# Redesigning a two-helix minibinder against a peroxiredoxin

The target is thioredoxin-dependent peroxiredoxin from Euteleostomi.

Target sequence: MLHFAVSKPAPHWEGTAVINGEFKELKLSDYKGKYLVFFFYPLDFTFVCPTEIIAFSDRVHEFQAINTEVVACSVDSQFTHLAWINTPRKQGGLGQMKIPLLSDLTHQISKDYGVYLEDQGHTLRGLFIIDGKGILRQITMNDLPVGRSVDETLRLVQAFQYTDKHGEVCPAGWKPGSDTIIPDPSGKLKYFDKTN

Starting binder sequence: GKEEREEAMEFLQRLYDILMRIVVALQQFRRALARLRPKSDGEDSKFLKKLIRLTEYAIDILAQFMVIVQQLYEEVEEEAERQ

Co-folded model of the target and the binder:
Amino acid sequence: MLHFAVSKPAPHWEGTAVINGEFKELKLSDYKGKYLVFFFYPLDFTFVCPTEIIAFSDRVHEFQAINTEVVACSVDSQFTHLAWINTPRKQGGLGQMKIPLLSDLTHQISKDYGVYLEDQGHTLRGLFIIDGKGILRQITMNDLPVGRSVDETLRLVQAFQYTDKHGEVCPAGWKPGSDTIIPDPSGKLKYFDKTN
Amino acid sequence: GKEEREEAMEFLQRLYDILMRIVVALQQFRRALARLRPKSDGEDSKFLKKLIRLTEYAIDILAQFMVIVQQLYEEVEEEAERQ
Repeated sequence: MLHFAVSKPAPHWEGTAVINGEFKELKLSDYKGKYLVFFFYPLDFTFVCPTEIIAFSDRVHEFQAINTEVVACSVDSQFTHLAWINTPRKQGGLGQMKIPLLSDLTHQISKDYGVYLEDQGHTLRGLFIIDGKGILRQITMNDLPVGRSVDETLRLVQAFQYTDKHGEVCPAGWKPGSDTIIPDPSGKLKYFDKTN
Repeated sequence: GKEEREEAMEFLQRLYDILMRIVVALQQFRRALARLRPKSDGEDSKFLKKLIRLTEYAIDILAQFMVIVQQLYEEVEEEAERQ
């Protein structure tokens, strides 16, 4: 039974993260007032995981420019995270990171978020968009072979932020600058007249 | 001296590389153990769950050694730079 739902508070989490080469205690409530992209990846020191994490880290400034932070999490310890960050990418390491790596060594955070696979000993590729009030707005769940899109994540954050500010509805495939729907009968007619 | 510090740095690099290779192998081993684990709650499942957990702890301990080795390397490197 899942302990969360979209439009409801995200499960609390707290733990030790690696931030700028240091161990720091981090918790969900530290992100109040900002959107948070909170995502899980299977394991440190694996060939497939680094490309996705690196992409989010390299592009974190795009999220920060829209008052959004990004945190990555796996079931590895903070020492494993630090060792992986300290290992150069050419040697199979992660390299330096611009986003926190949170440790879930007890598996409790991964279980609370419904991403822990008992029969694999690690997590699914789950990504959770949490707003500034701690409300879970969007979930992406990928099976292991398929990584997540930074562009789609950014688009979704932008869309939710737009509707938060303007009360309008973003239609399917919305991108910043596209038309929206005003949520009343006259607003719907205006949108469909323009797009037809 | 200089030669002794360079030999120490090379040793620490080789030790770091060995530790990393073991960690990579243990990550593959834990995944293999998880795939072998029966879905039922039999004694084989409990045994493999325990081995997976022990493997996780081993990885953590080796990562702590990797951090220590990296710190020692940086200390020797700083001494060499102050010369």

Nothing here was measured in a laboratory: the structures are computed models, and each effect was called from a structure prediction model's own score for the interface.

1. Round 1 combined two edits in helix 1 of the binder, Arg30Ser and Arg31Lys. The double variant's affinity for the target was predicted to be far lower than that of the current lead, which stayed as it was. Both arginines had rested against Leu43, in a target loop. Lys31 kept that contact, but Ser30 held nothing steadily, and binder Arg53 lost its hydrogen bond to target His107. Serine is probably too short and uncharged to stand in for arginine at position 30, though the two edits were not separated.

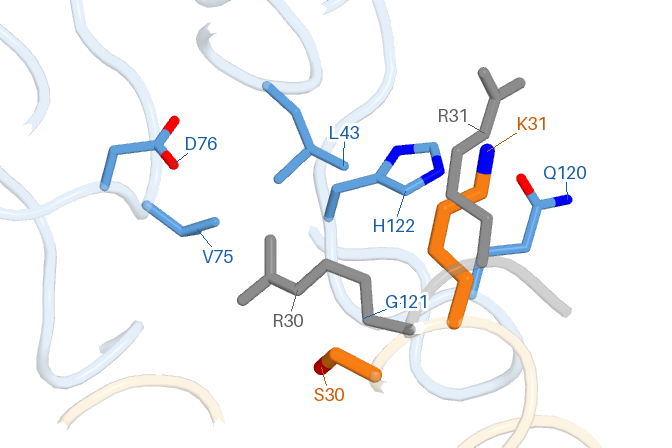
Close-up of Arg30Ser and Arg31Lys, with the old side chains in gray, the new ones in orange and target residues including Leu43, Asp76 and Gly121 in blue. Here and below, any dashes link polar atoms that lie close in one sampled model; the description keeps to bonds found in a majority of the models.

2. Round 2 paired Pro38Glu, in helix 1, with Gln70His, in helix 2. Put simply, the pair was predicted to make the binder hold the target more tightly, and both edits were carried into the current lead. Pro38 had touched nothing steadily, whereas Glu38 lay against target Asp119. Gln70 had only grazed Asn86, on a target helix, and His70 packed against it. Binder Val67 also gained a contact with Ala83. Two acids side by side are no obvious attraction, so the histidine ring's fuller contact is the easier part to rationalize, but the credit is shared.

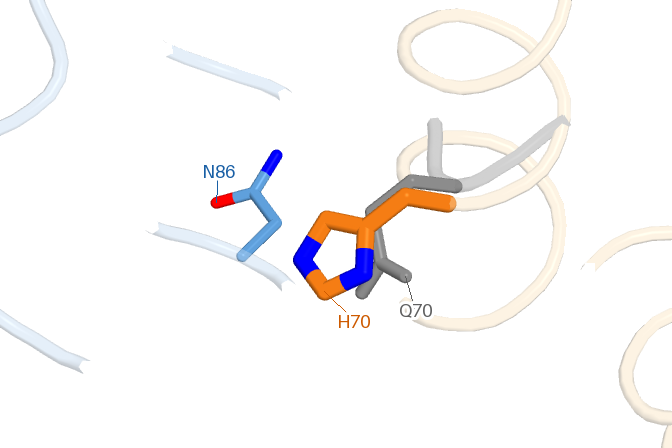
Close-up of Gln70His beside target Asn86.

3. Round 3 introduced Arg30His and reversed an earlier edit with His70Gln. For this variant, the predicted binding affinity declined sharply, and the lead was kept. In the lead, Arg30 formed a salt bridge with target Asp76 and a hydrogen bond to the backbone of Gly121, while His70 packed on Asn86. The model could not place the variant with confidence, so its new contacts cannot be read. Histidine is shorter than arginine and mostly uncharged at neutral pH, which may have weakened the pairing with Asp76.

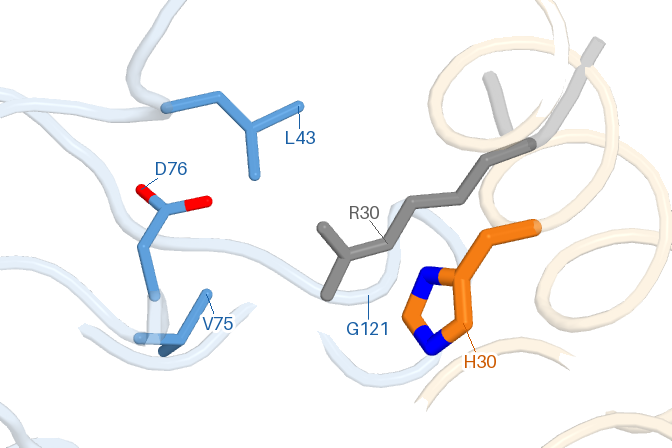
Close-up of Arg30His, with target residues Leu43, Val75, Asp76 and Gly121.

4. Round 4 tried Val24Ile and Ala34Phe, both in helix 1. Once they were introduced, the binder became neither a tighter nor a weaker one by prediction, and neither edit was kept. Ile24 stayed on target Phe45, as Val24 had. Phe34 kept Ala34's contact with Gln120 and added Gly121, but the salt bridge from Arg30 to Asp76 disappeared. The extra aromatic surface may have been offset by that lost charge pairing.

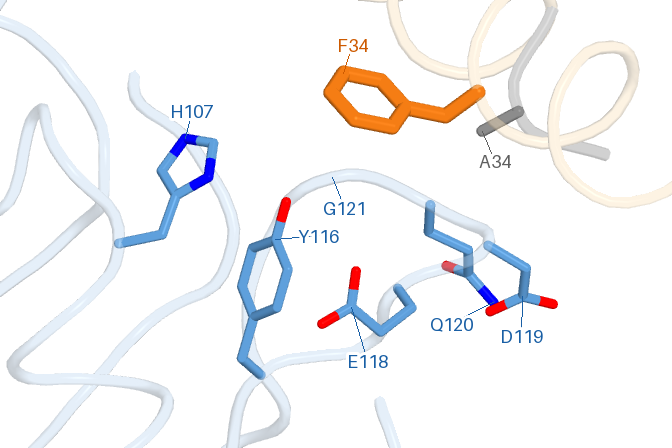
Close-up of Ala34Phe among target residues including Glu118, Gln120 and Gly121.

5. Round 5 joined Arg30Gly to Arg31Lys. On the model's evidence, this pair was a heavy loss for binding, and the lead did not change. Arg30 had supplied the salt bridge to Asp76 and the hydrogen bond to Gly121's backbone, and Arg31 had covered Leu43. No trustworthy placement emerged for the variant. Glycine has no side chain with which to make either of Arg30's polar contacts, a likely part of the cost, although Lys31 was changed alongside it.

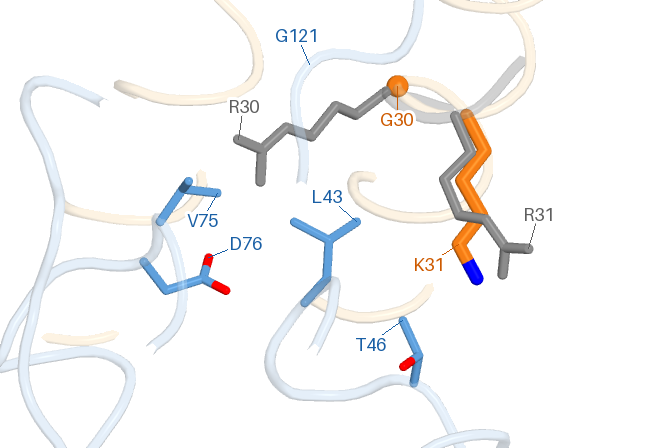
Close-up of Arg30Gly and Arg31Lys, the variant laid onto the earlier design's pose, with target residues including Leu43, Asp76 and Gly121.

6. Round 6 put Val24Ile together with Ile59Asn, in helix 2. Set against the current lead, the variant was predicted to bind less well, and the lead stood. Ile24 kept Phe45 and reached Phe47 as well. Residue 59 made only a marginal contact with target Thr80 before and after, while binder Gln27 lost its packing on Leu43. Val24Ile had passed without penalty in round 4, so suspicion falls on the polar asparagine, but its own contacts do not explain the drop.

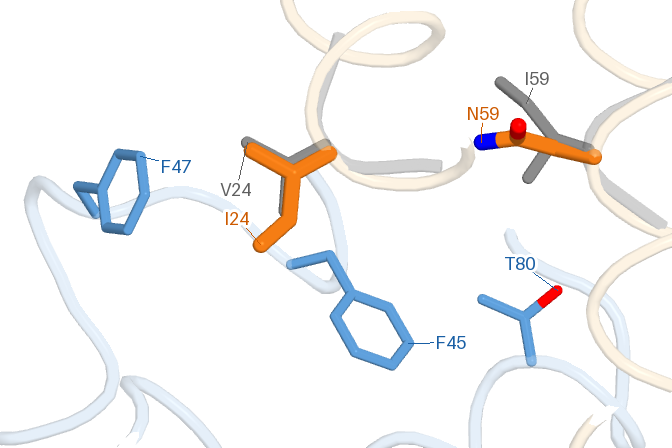
Close-up of Val24Ile and Ile59Asn, with target residues Phe45, Phe47 and Thr80.

7. Round 7 coupled Tyr16Ala, in helix 1, with Met66Gln, in helix 2. The double variant's affinity was estimated to be far below that of the current lead, which was retained. Tyr16 had made hydrogen bonds to Thr87 and to the backbone of Ala83, and Ala16 made no steady contact. Met66 had packed on Phe45 and Ala83. Gln66 kept Ala83 and gained a hydrogen bond to Thr87, but left Phe45. A polar amide is probably a poor partner for that aromatic ring, though this round alone cannot apportion the loss.

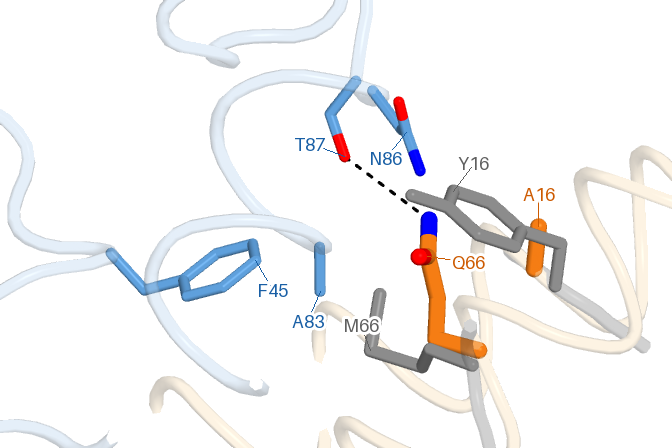
Close-up of Tyr16Ala and Met66Gln, with target residues Phe45, Ala83, Asn86 and Thr87.

8. Round 8 changed Gln27Lys in helix 1 and Asp60Leu in helix 2. Put simply, the pair was predicted to make the binder hold the target much less tightly, so the lead remained. Gln27 had packed on Leu43 and hydrogen-bonded to Asp76 and to the backbone of Asp44, and Asp60 had hydrogen-bonded to Ser77. The variant's pose was too uncertain to show what replaced these contacts. Leucine cannot form Asp60's side-chain hydrogen bond, which may have contributed, but the two edits were never tested apart.

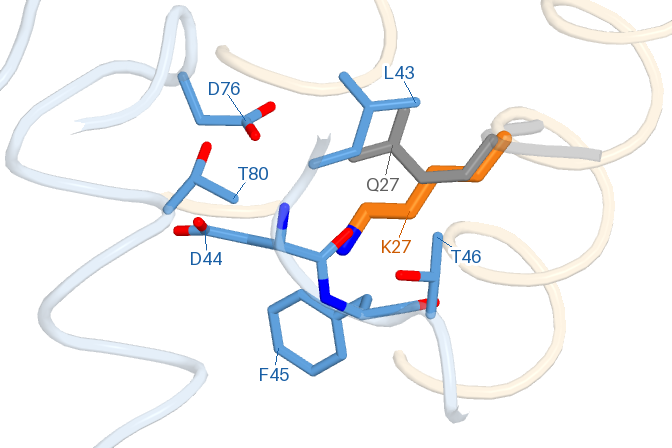
Close-up of Gln27Lys, the variant laid onto the earlier design's pose, with target residues including Leu43, Asp44 and Asp76.

9. Round 9 made Glu38Met and Val67Ser. For this variant, the predicted affinity declined, and the lead was unchanged. Met38 kept Glu38's contact with Asp119 and added Glu118. In helix 2, Val67 had packed on Leu82 and Ala83, whereas Ser67 made only fleeting contact with Phe79, Leu82 and Ala83. Serine is small and polar, so it likely gave this greasy patch too little to hold, although a share of the loss could belong to Met38.

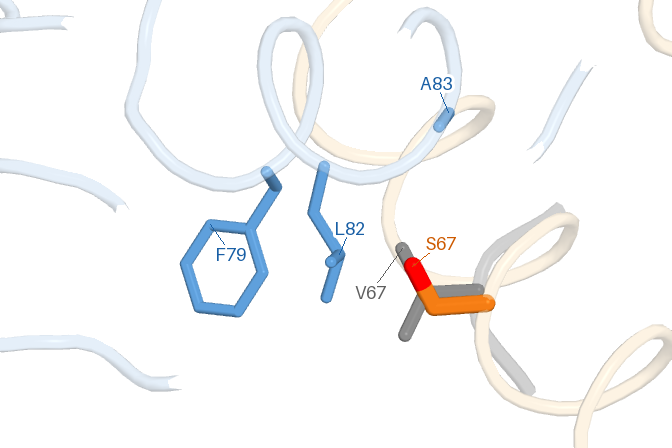
Close-up of Val67Ser, with target residues Phe79, Leu82 and Ala83.

10. Round 10 altered two helix 2 positions, with Gln64Met and Met66Ile. Once they were introduced, the binder became a much weaker one by prediction, and neither was carried forward. Met64 still packed on Phe79, as Gln64 had. Ile66 kept Ala83 but lost Phe45. Isoleucine is as oily as methionine but branched and less extended, which suggests that reach matters at position 66 as well as greasiness.

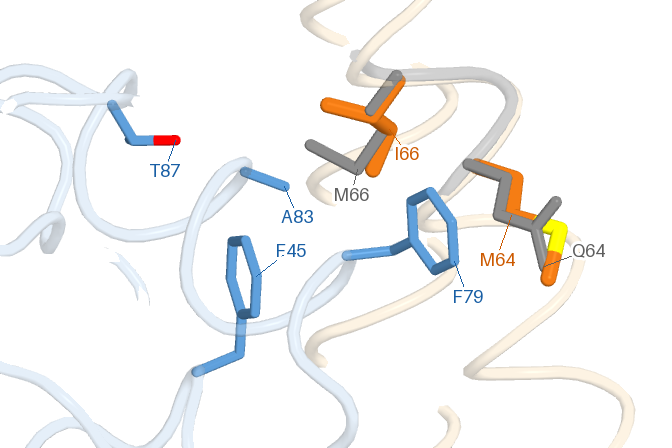
Close-up of Gln64Met and Met66Ile, with target residues Phe45, Phe79, Ala83 and Thr87.

11. Round 11 returned to Tyr16Ala, now with Lys49Phe in helix 2. As the model saw it, the pair was a non-event for binding, and the lead was left alone. Ala16 again gave up the hydrogen bonds to Thr87 and Ala83's backbone, and Phe49 lost Lys49's faint contact with Glu118. The contacts do not explain why so little changed. Unless Phe49 compensated in some unseen way, Tyr16 counts for less than its bonds suggest, and the loss in round 7 leans toward Met66Gln.

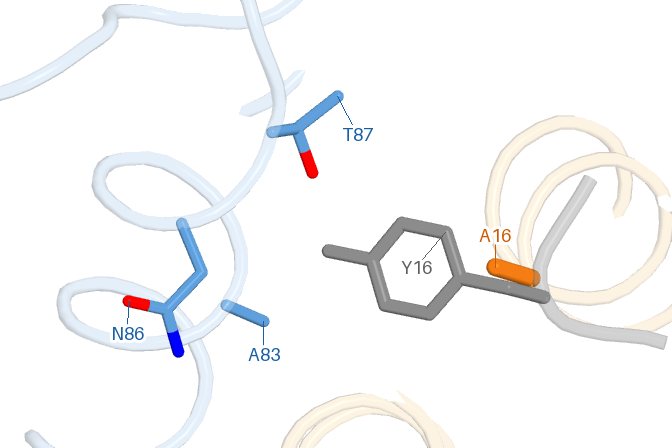
Close-up of Tyr16Ala, with target residues Ala83, Asn86 and Thr87.

12. Round 12 combined Gln13Lys, in helix 1, with Met66Arg. Set against the current lead, the variant was predicted to be greatly inferior, and the lead held. Gln13 had only skimmed target Gln91, while Met66 had packed on Phe45 and Ala83. The model gave no dependable pose for the variant. A charged arginine is an unlikely substitute for methionine in that nonpolar contact, which may account for much of the fall.

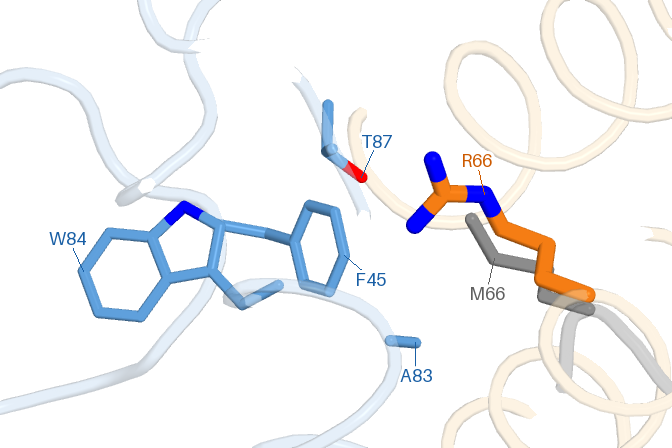
Close-up of Met66Arg, the variant laid onto the earlier design's pose, with target residues Phe45, Ala83, Trp84 and Thr87.

13. Round 13 tested Gln13Glu with Val24Ile. The double variant's affinity was estimated to be close to that of the current lead, which was kept. Glu13 lost the slight touch on Gln91, and Ile24 packed on Phe47 where Val24 had packed on Phe45. Valine and isoleucine are both nonpolar, so exchanging one phenylalanine for another probably cost little.

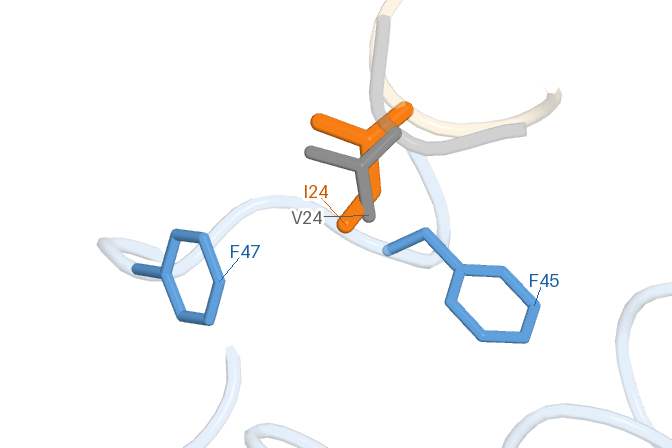
Close-up of Val24Ile, with target residues Phe45 and Phe47.

14. Round 14 brought in Arg30Glu and Ala34Val. Put simply, this pair was predicted to make the binder hold the target far less tightly, and the lead stayed in place. Val34 kept the contact with Gln120. Glu30 held nothing steadily in place of Arg30's bonds to Asp76 and Gly121, and Gln27 lost its packing on Leu43. Glutamate reverses the charge and would be expected to repel Asp76.

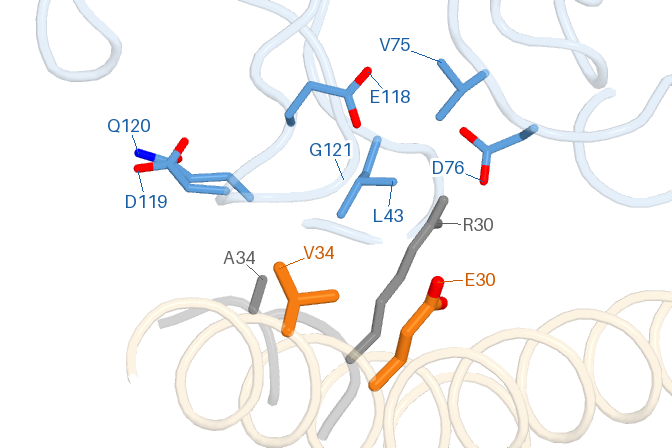
Close-up of Arg30Glu and Ala34Val, with target residues including Asp76, Gln120 and Gly121.

15. Round 15 joined Val24Ser to Met66Glu. For this variant, the predicted affinity declined steeply, and the lead was not replaced. Ser24 exchanged Val24's packing on Phe45 for a hydrogen bond to that residue's backbone. Glu66 kept Ala83 but lost Phe45. With both edits, the binder gave up nonpolar cover over the same phenylalanine, a plausible reason for the fall.

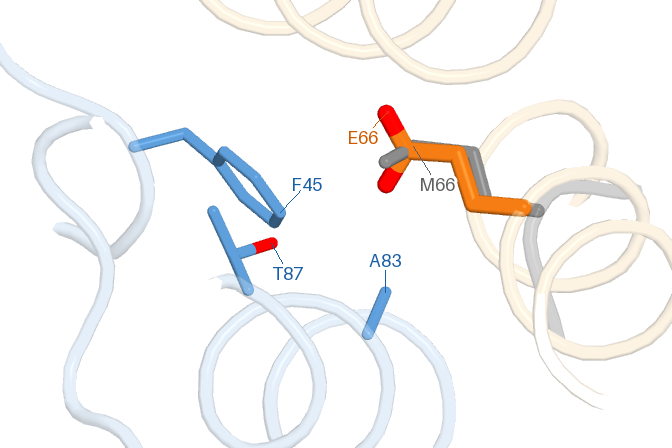
Close-up of Met66Glu, with target residues Phe45, Ala83 and Thr87.

16. Round 16 brought back Ala34Phe, this time with Val67Ile. Once they were introduced, the binder became a tighter one by prediction, and both edits were carried into the current lead. Phe34 again covered Gln120 and Gly121, and Arg30 again lost its salt bridge to Asp76. Ile67 kept Leu82 and Ala83 and added Phe79. The larger nonpolar side chain probably helped on this patch; Ala34Phe had brought no gain alongside Val24Ile, but its share here remains open.

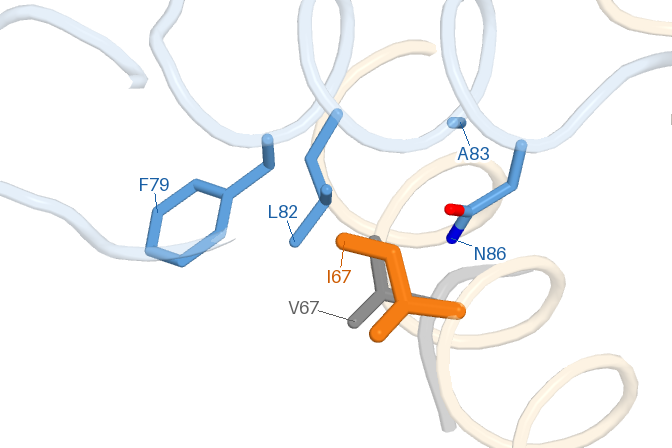
Close-up of Val67Ile, with target residues Phe79, Leu82, Ala83 and Asn86.

17. Round 17 made Arg35Ser, in helix 1, and Thr55Val, in helix 2. As the model saw it, the pair was neutral for binding, and neither edit was adopted. Residue 35 bonded to Asp119 backbone to backbone both before and after, and residue 55 touched nothing steadily in either form. A bond between backbones does not depend directly on the side chain, which fits the flat result.

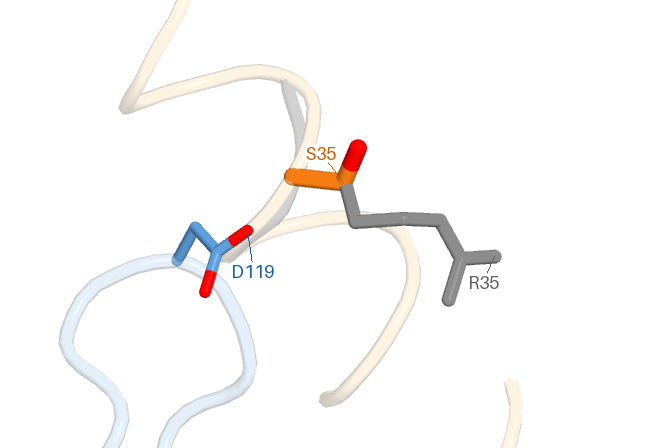
Close-up of Arg35Ser beside target Asp119.

The best design overall was the lead from round 16, carrying Pro38Glu, Gln70His, Ala34Phe and Val67Ile, and it was predicted to bind better than the starting binder.

Final binder sequence: GKEEREEAMEFLQRLYDILMRIVVALQQFRRALFRLREKSDGEDSKFLKKLIRLTEYAIDILAQFMIIVHQLYEEVEEEAERQ

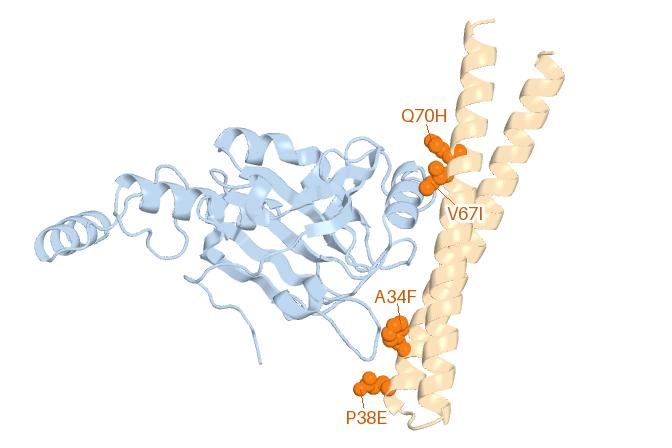
The whole final complex, with the target in pale blue, the binder in pale orange and the side chains that differ from the start shown as orange spheres.

## What this target wants from a binder

The predictions favor a nonpolar strip on helix 2 of the binder. Position 66 wants methionine: glutamine, isoleucine, arginine and glutamate all came with large predicted losses, and wherever the pose could be read, contact with target Phe45 had gone. Position 67 appears to want a bulky aliphatic side chain against Phe79, Leu82 and Ala83, with isoleucine favored and serine best avoided.

On helix 1, position 30 is best left as arginine. Serine, histidine, glycine and glutamate all accompanied large predicted losses, always with a second edit. Its salt bridge to Asp76 seems less essential, since the final design lacks it but keeps the hydrogen bond to Gly121's backbone. Position 24 accepts valine or isoleucine near Phe45 and Phe47. Phenylalanine at 34, glutamate at 38 and histidine at 70 belong to the favored design, but their separate contributions are unproven.

Gln27 and Asp60 are prudent to keep for their polar contacts with the target's loops, though they were changed only together. Tyr16 looks more replaceable than its hydrogen bonds imply. Above all, the predictions advise against putting polar or charged groups over Phe45, or an acid at position 30 facing Asp76.